# Side-chain replacements in a nanobody directed at a DUF433 protein

The starting design was a 112-residue nanobody modelled against a DUF433 domain-containing protein from Leptolyngbyaceae. All structures and effects on binding described here came from prediction, not laboratory measurement.

Target sequence: MQQFTRIVCDPAVMDGRPCIRGIKGTQIAVSTVLTLMAQGRKTTEIMAAYPQLEPADLTEILAYAAWHVDRIIETPVRPM

Starting nanobody: EVQLVESGGGLVQAGGSLRLSCVASGIIVSEVGLAWYRQPPGNERDWVATIVFDALNYADSVKGRFTVSRDNAKNTLYLQMNSLEPEDTATYYCWDETHRIWGQGTLVTVSS

In silico complex, binder last:
Amino acid sequence: MQQFTRIVCDPAVMDGRPCIRGIKGTQIAVSTVLTLMAQGRKTTEIMAAYPQLEPADLTEILAYAAWHVDRIIETPVRPM
Amino acid sequence: EVQLVESGGGLVQAGGSLRLSCVASGIIVSEVGLAWYRQPPGNERDWVATIVFDALNYADSVKGRFTVSRDNAKNTLYLQMNSLEPEDTATYYCWDETHRIWGQGTLVTVSS
């Protein structure tokens, strides 16, 4: 099932970047959380910076990324 | 008590540069998520940039022109704005994403 109830895309919010819903007035971009994970930040550190995040938000962020990466076809740079 | 105080706004000609400061108290700027937002006259607040630990992100409209940074010794968040355009005219706010606290804002006016 490819239902992501915690992540929303609003063109008026962060240039339409996928964000975690439920953060009034401001949003947390999915890519920001993924970048923190890629930089080696532990889940406890990420949640300390964003106390409103729930463990289920982090699970959905990873599922969202996994689902989308299989549906993106990158255009290779062609050598001259 | 968490307080954020912006400064450095003013009137600047198009093409010019300006550096905004956000002095924080009650938090340590290196330990929280911080962002800059702006509110153009008669419009809603728009996201400008985010800095959380070593993760940086910029709105497409400012990428390459604006740089966010921190000075931990002064507990201050900065926004360096270069190549300013009239559409950059707005009240700029710093935002503590961790504690959900806004600063009071500093007005930037870019004339053509």

Residues were numbered sequentially along each chain, without an antibody numbering scheme. The binder's CDR2 lay against a largely helical surface formed by the target's Thr35, Leu36, Gln39, Arg41, Ala49 and Tyr50. CDR3 met target residues Ala49 to Pro51, while the framework rested against the target loops bearing Met14, Asp15, Arg17 and Thr26. A script chose the replacements, making each variant from the best design so far, termed the template.

## 1. Position 100

The variant with leucine in place of Arg100 in the binder's CDR3 had a predicted affinity matching the template's, and was not retained. Arginine had made no steady contact, whereas leucine packed on target Thr26. However, binder Tyr37, Trp95 and Trp102 all left that threonine, and Tyr37 hydrogen-bonded to target Gln27 instead. The gains and losses apparently cancelled.

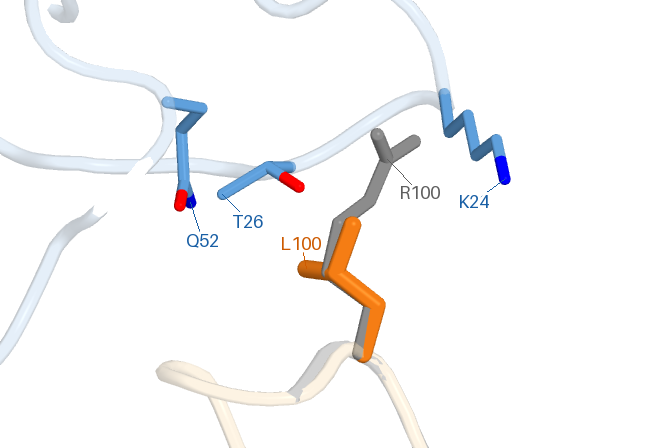
Leucine in place of Arg100 near target Lys24, Thr26 and Gln52, with the old side chain gray, the new one orange and target residues blue. Only one of the repeated predictions is pictured each time, with dashes for its possible hydrogen bonds; some don't hold up in repeat predictions, and the text doesn't count them.

## 2. Position 98

Once phenylalanine was put in place of Thr98 in CDR3, the predicted interaction was severely undermined. Threonine had hydrogen-bonded to the backbone of target Ala49 and packed against Ala49 and Pro51. The variant could not be positioned with confidence, plausibly because a bulky ring without a hydroxyl could reproduce neither the fit nor the bond.

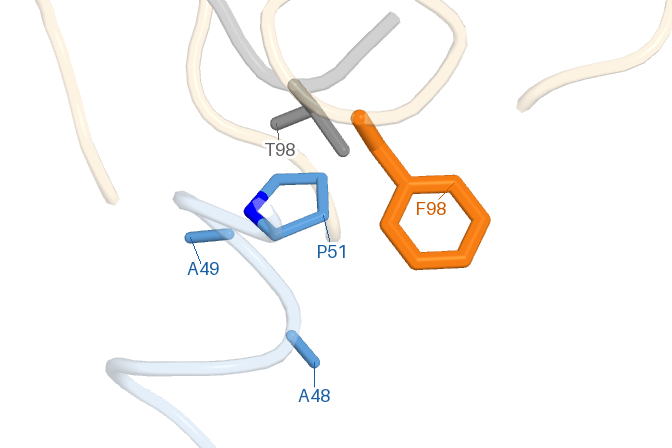
Phenylalanine in place of Thr98, beside target Ala48, Ala49 and Pro51.

## 3. Position 53

Applied to the template, serine in place of Phe53 in CDR2 strongly disfavored predicted binding. The ring had covered target Leu36, Arg41 and Ala49, and no reliable arrangement of the complex emerged without it. Serine was probably too small and polar to bury this surface.

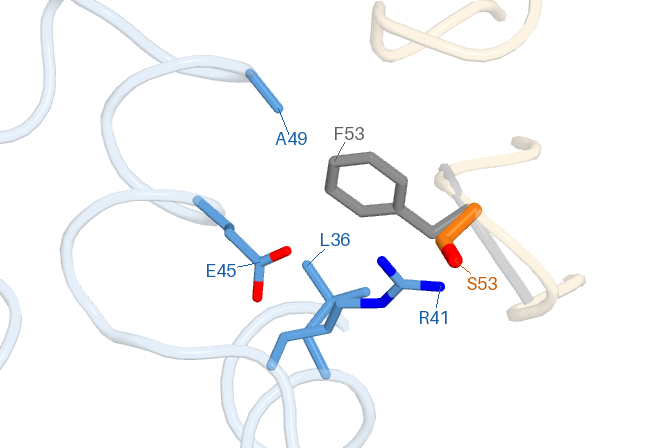
Serine in place of Phe53, overlaid on the template's pose near target Leu36, Arg41, Glu45 and Ala49.

## 4. Position 98

Asparagine in place of the binder's Thr98 greatly destabilized the modelled complex, leaving its geometry uncertain. Asparagine can donate hydrogen bonds, so polarity alone seemed insufficient. Threonine's compact pairing of hydroxyl and methyl groups probably suited target Ala49 and Pro51 better than either an amide or a ring.

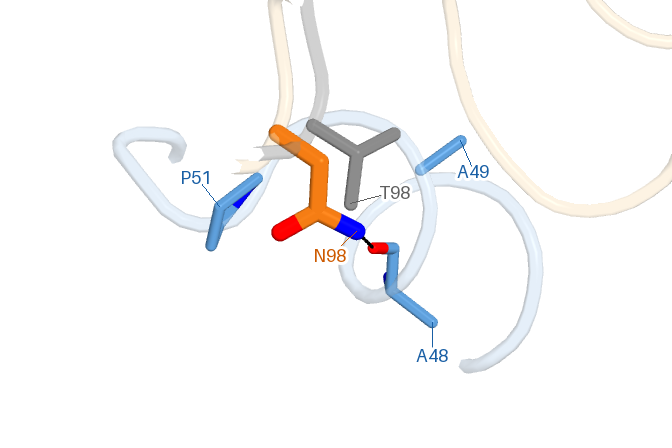
Asparagine in place of Thr98, beside target Ala48, Ala49 and Pro51.

## 5. Position 53

With tryptophan in place of the binder's Phe53, predicted affinity stayed level, and the template was kept. The indole preserved the packing on target Leu36, Arg41 and Ala49 and also reached Glu45. Against this, binder Asp54 lost its salt bridge to target Arg41, and binder Tyr37 left target Thr26. The site thus appeared to accept a larger ring without net benefit.

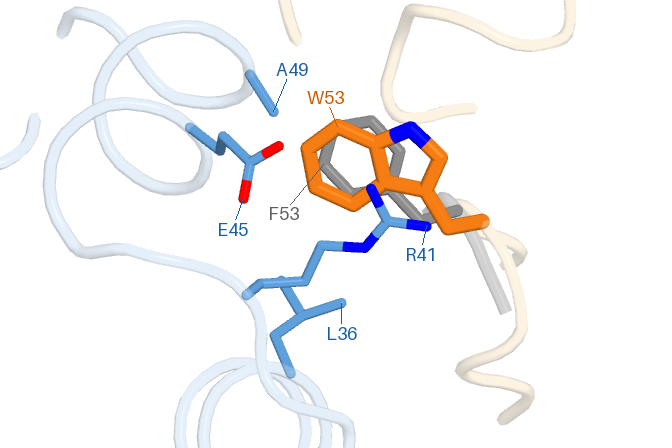
Tryptophan in place of Phe53, among target Leu36, Arg41, Glu45 and Ala49.

## 6. Positions 54 and 98

When isoleucine was introduced in place of both Asp54 in CDR2 and Thr98 in CDR3, the computed interaction weakened sharply. Aspartate had formed a salt bridge with target Arg41 and a backbone hydrogen bond to target Gln39. The variant, which found no dependable placement, lacked both that charge and the threonine hydroxyl near target Ala49. Their separate costs could not be distinguished.

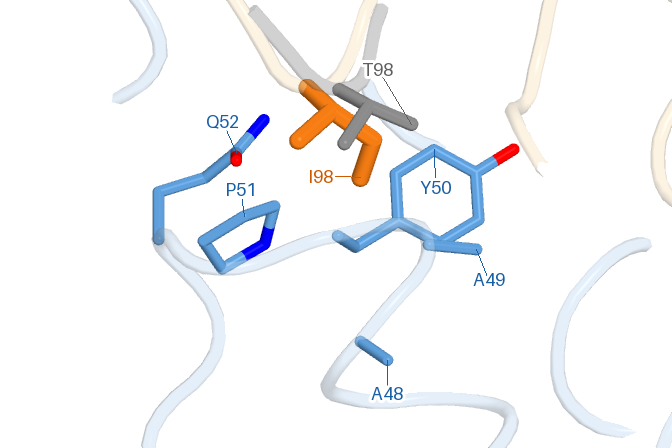
Isoleucine in place of Thr98, overlaid on the template's pose near target Ala49, Tyr50 and Pro51.

## 7. Position 55

Aspartate in place of Ala55 in CDR2 was predicted to disfavor binding heavily. The alanine methyl had nestled against Thr35 and Leu36 on a target helix. No convincing complex was obtained with aspartate, which would presumably have forced a larger, charged group into a close, mostly nonpolar contact.

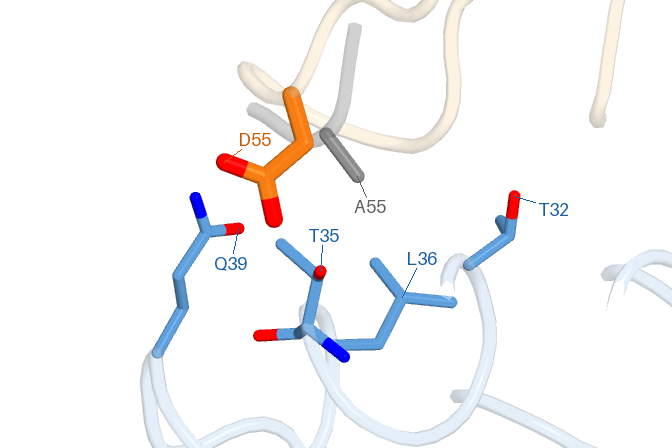
Aspartate in place of Ala55, overlaid on the template's pose near target Thr32, Thr35, Leu36 and Gln39.

## 8. Position 52

The outcome of methionine in place of Val52 in CDR2 was a large predicted destabilization. Valine had packed against target Leu36 and Tyr50, whereas the variant had no well-defined binding mode. Since both side chains are hydrophobic, the short, branched shape of valine was likely important.

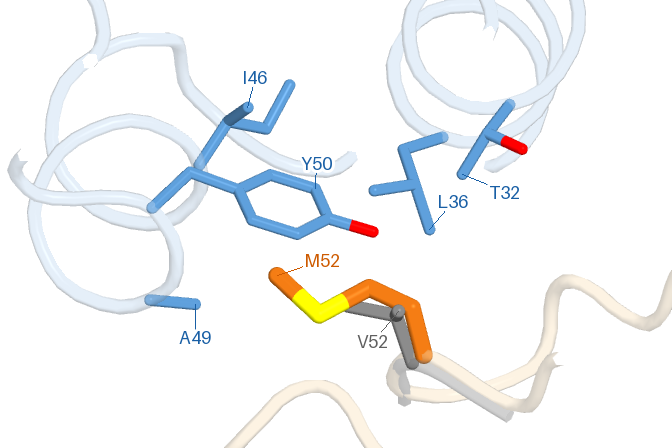
Methionine in place of Val52, near target Leu36, Ala49 and Tyr50.

## 9. Position 53

The variant with tyrosine in place of the binder's Phe53 showed increased predicted affinity and became the template. Its ring still covered target Leu36, Arg41 and Ala49, and the residue now also packed on Glu45 and hydrogen-bonded to its backbone. The added hydroxyl probably supplied this bond, and unlike tryptophan, tyrosine left the neighboring salt bridge intact.

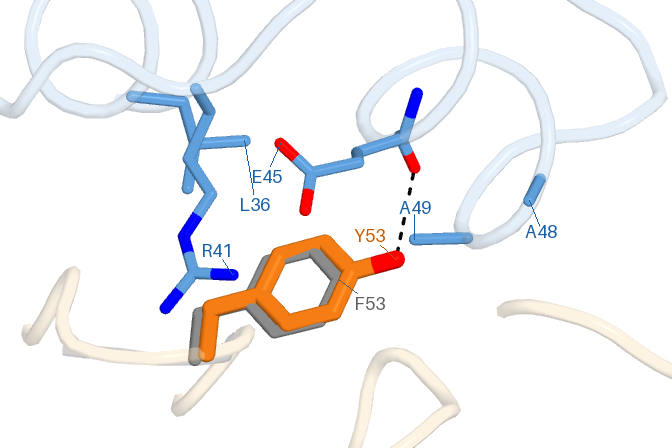
Tyrosine in place of Phe53, among target Leu36, Arg41, Glu45 and Ala49.

## 10. Position 97

Once leucine stood in place of Glu97 in CDR3, the modelled interaction was badly undermined. Glutamate had both packed against target Tyr50 and hydrogen-bonded to it. Leucine offered only nonpolar surface, and the variant's orientation was unresolved, suggesting that this site needed a polar end group.

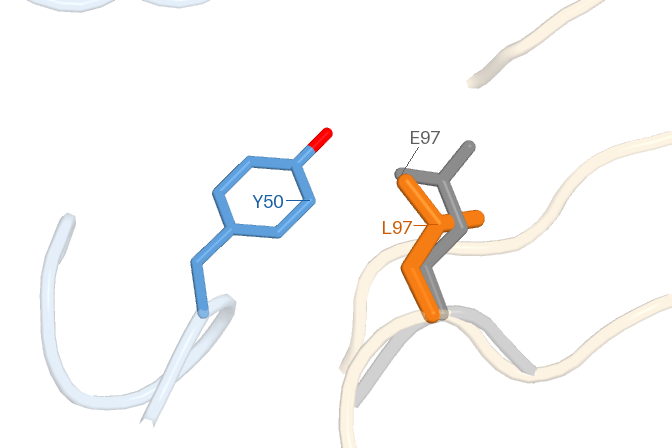
Leucine in place of Glu97, overlaid on the template's pose beside target Tyr50.

## 11. Positions 33 and 54

Applied together, glutamate in place of Gly33 in CDR1 and proline in place of Asp54 in CDR2 strongly disfavored predicted binding, and no trustworthy pose resulted. Glycine had only grazed target Ala49, where glutamate may have been too large. Proline removed the charge paired with target Arg41 and may have distorted the backbone that bonded to target Gln39. Either replacement could have been responsible.

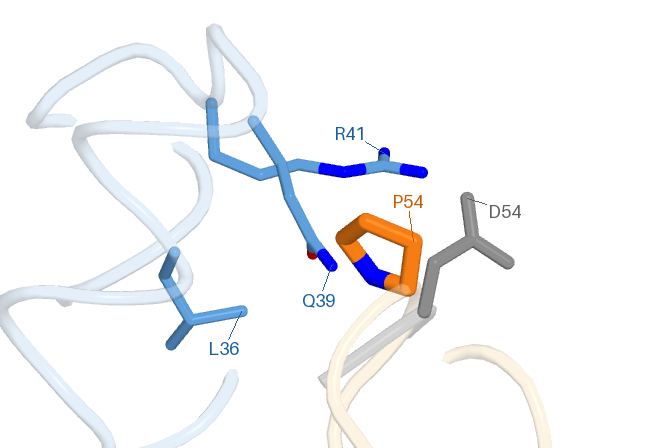
Proline in place of Asp54, overlaid on the template's pose near target Leu36, Gln39 and Arg41.

## 12. Position 33

Alanine in place of the binder's Gly33 stabilized the predicted complex and was carried forward. The new methyl packed on target Tyr50, apparently filling a small gap. Binder Glu97 lost its hydrogen bond to that tyrosine but gained packing on target Ile28, so that particular bond seemed dispensable. Binder Tyr37 and Trp95 left target Thr26, with Tyr37 now packing on and hydrogen-bonding to target Gln27.

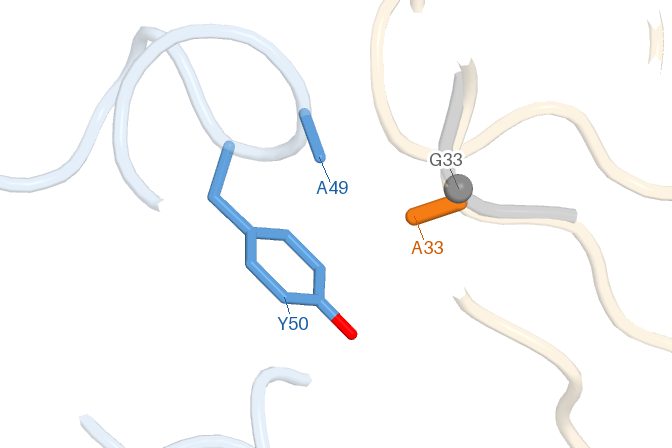
Alanine in place of Gly33, beside target Ala49 and Tyr50.

## 13. Positions 50 and 52

With leucine in place of Thr50 and glutamate in place of Val52, both in CDR2, predicted affinity fell far below the template's. The threonine had merely brushed target Met14 and Tyr50, while valine had packed on target Leu36 and Tyr50. The variant could not be docked reliably. A long, charged residue at the valine site was a plausible cause, consistent with the methionine result, although crowding by leucine could not be excluded.

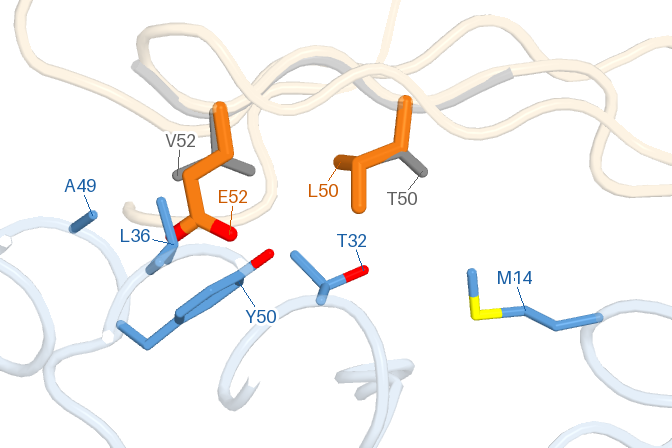
Leucine in place of Thr50 and glutamate in place of Val52, overlaid on the template's pose near target Met14, Leu36 and Tyr50.

## 14. Positions 57 and 97

Once aspartate was put in place of Asn57 in CDR2 and glutamine in place of Glu97 in CDR3, the predicted interaction was strengthened, and both entered the template. Position 57 exchanged a hydrogen bond to target Ser31 for a salt bridge with target Arg17, which binder Asp60 relinquished.

Glutamine kept the packing on target Ile28 and Tyr50 and bonded to target Gln52, as glutamate had, though now through its own backbone. It also hydrogen-bonded to the backbone of target Thr26, perhaps because an amide can donate where a carboxylate cannot. Binder Tyr37 moved from target Gln27 to Gly25 and Thr26, bonding to the Gly25 backbone. Neither replacement could be credited alone.

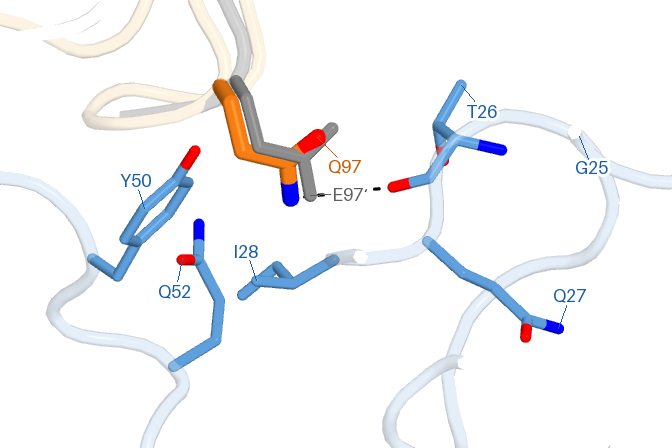
Glutamine in place of Glu97, near target Thr26, Ile28, Tyr50 and Gln52.

## 15. Position 100

Applied to this template, leucine in place of the binder's Arg100 was neutral for predicted binding and was not adopted. Arginine now lay against target Gln52, and leucine kept that contact while adding target Ile23. However, binder Tyr37 lost its hold on target Gly25, and binder Gln97 its bond to the target's Thr26 backbone. Extra packing again seemed to be offset nearby.

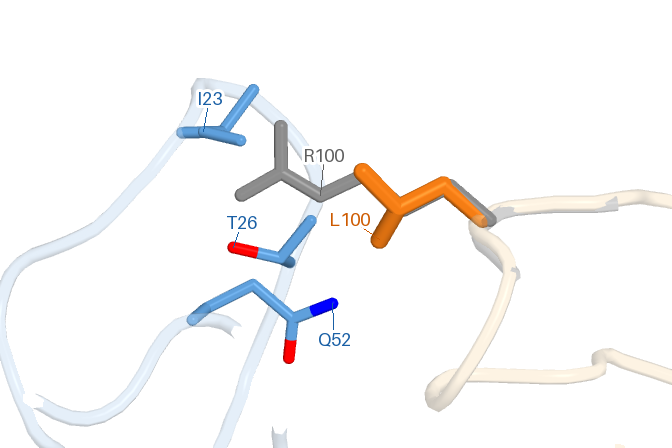
Leucine in place of Arg100, near target Ile23, Thr26 and Gln52.

## 16. Positions 53 and 58

Phenylalanine in place of Tyr53 and asparagine in place of Tyr58, both in CDR2, left the modelled complex about as stable as before, and the template stood. Phenylalanine preserved the ring's packing but lost the hydrogen bond to target Glu45. Position 58 still bonded to target Arg17 through its backbone, which required no ring. Binder Tyr37 left target Gly25 and Thr26, while binder Gln97 and Arg100 packed on Thr26, and Gln97 bonded to the target's Gln27 backbone. These shifts may have masked the loss of the hydroxyl, but the contacts did not settle the matter.

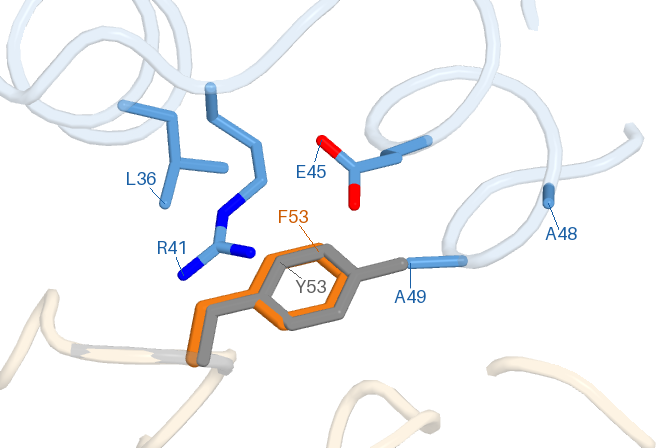
Phenylalanine in place of Tyr53, among target Leu36, Arg41, Glu45 and Ala49.

## The final design and the preferences of the target

The best design was variant 14, which carried Ala33, Tyr53, Asp57 and Gln97. Its interface was modelled with confidence, and its predicted binding was far better than that of the starting nanobody.

Final nanobody: EVQLVESGGGLVQAGGSLRLSCVASGIIVSEVALAWYRQPPGNERDWVATIVYDALDYADSVKGRFTVSRDNAKNTLYLQMNSLEPEDTATYYCWDQTHRIWGQGTLVTVSS

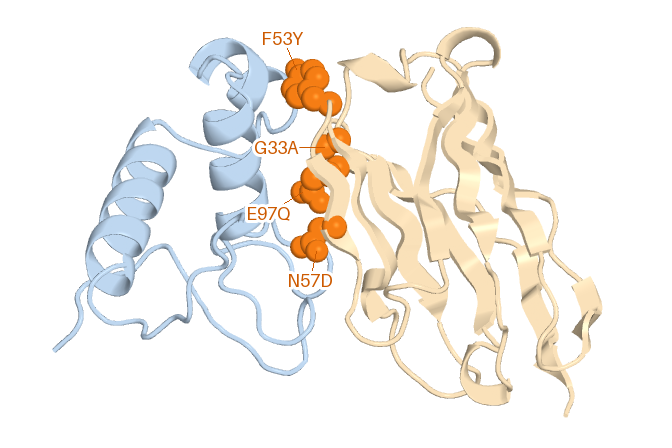
The final complex, with the target pale blue, the binder pale orange and the side chains that differ from the start shown as orange spheres.

The predictions favored close fit over added bulk around target Leu36, Ala49 and Tyr50. On the binder, this meant an aromatic ring at position 53, preferably tyrosine, with valine at 52 and alanine at 33 and 55. Threonine at 98 suited target Ala49 and Pro51, and a polar side chain at 97 suited the loop surface beside Ile28. Aspartates at 54 and 57 complemented target Arg41 and Arg17, although neither was tested in isolation, nor was glutamine at 97. Binder positions 58 and 100 appeared more permissive.

The predictions argued against a small polar residue at binder position 53, a longer side chain at 52, a negative charge at 55, a purely hydrophobic residue at 97, and any of the tested alternatives to threonine at 98.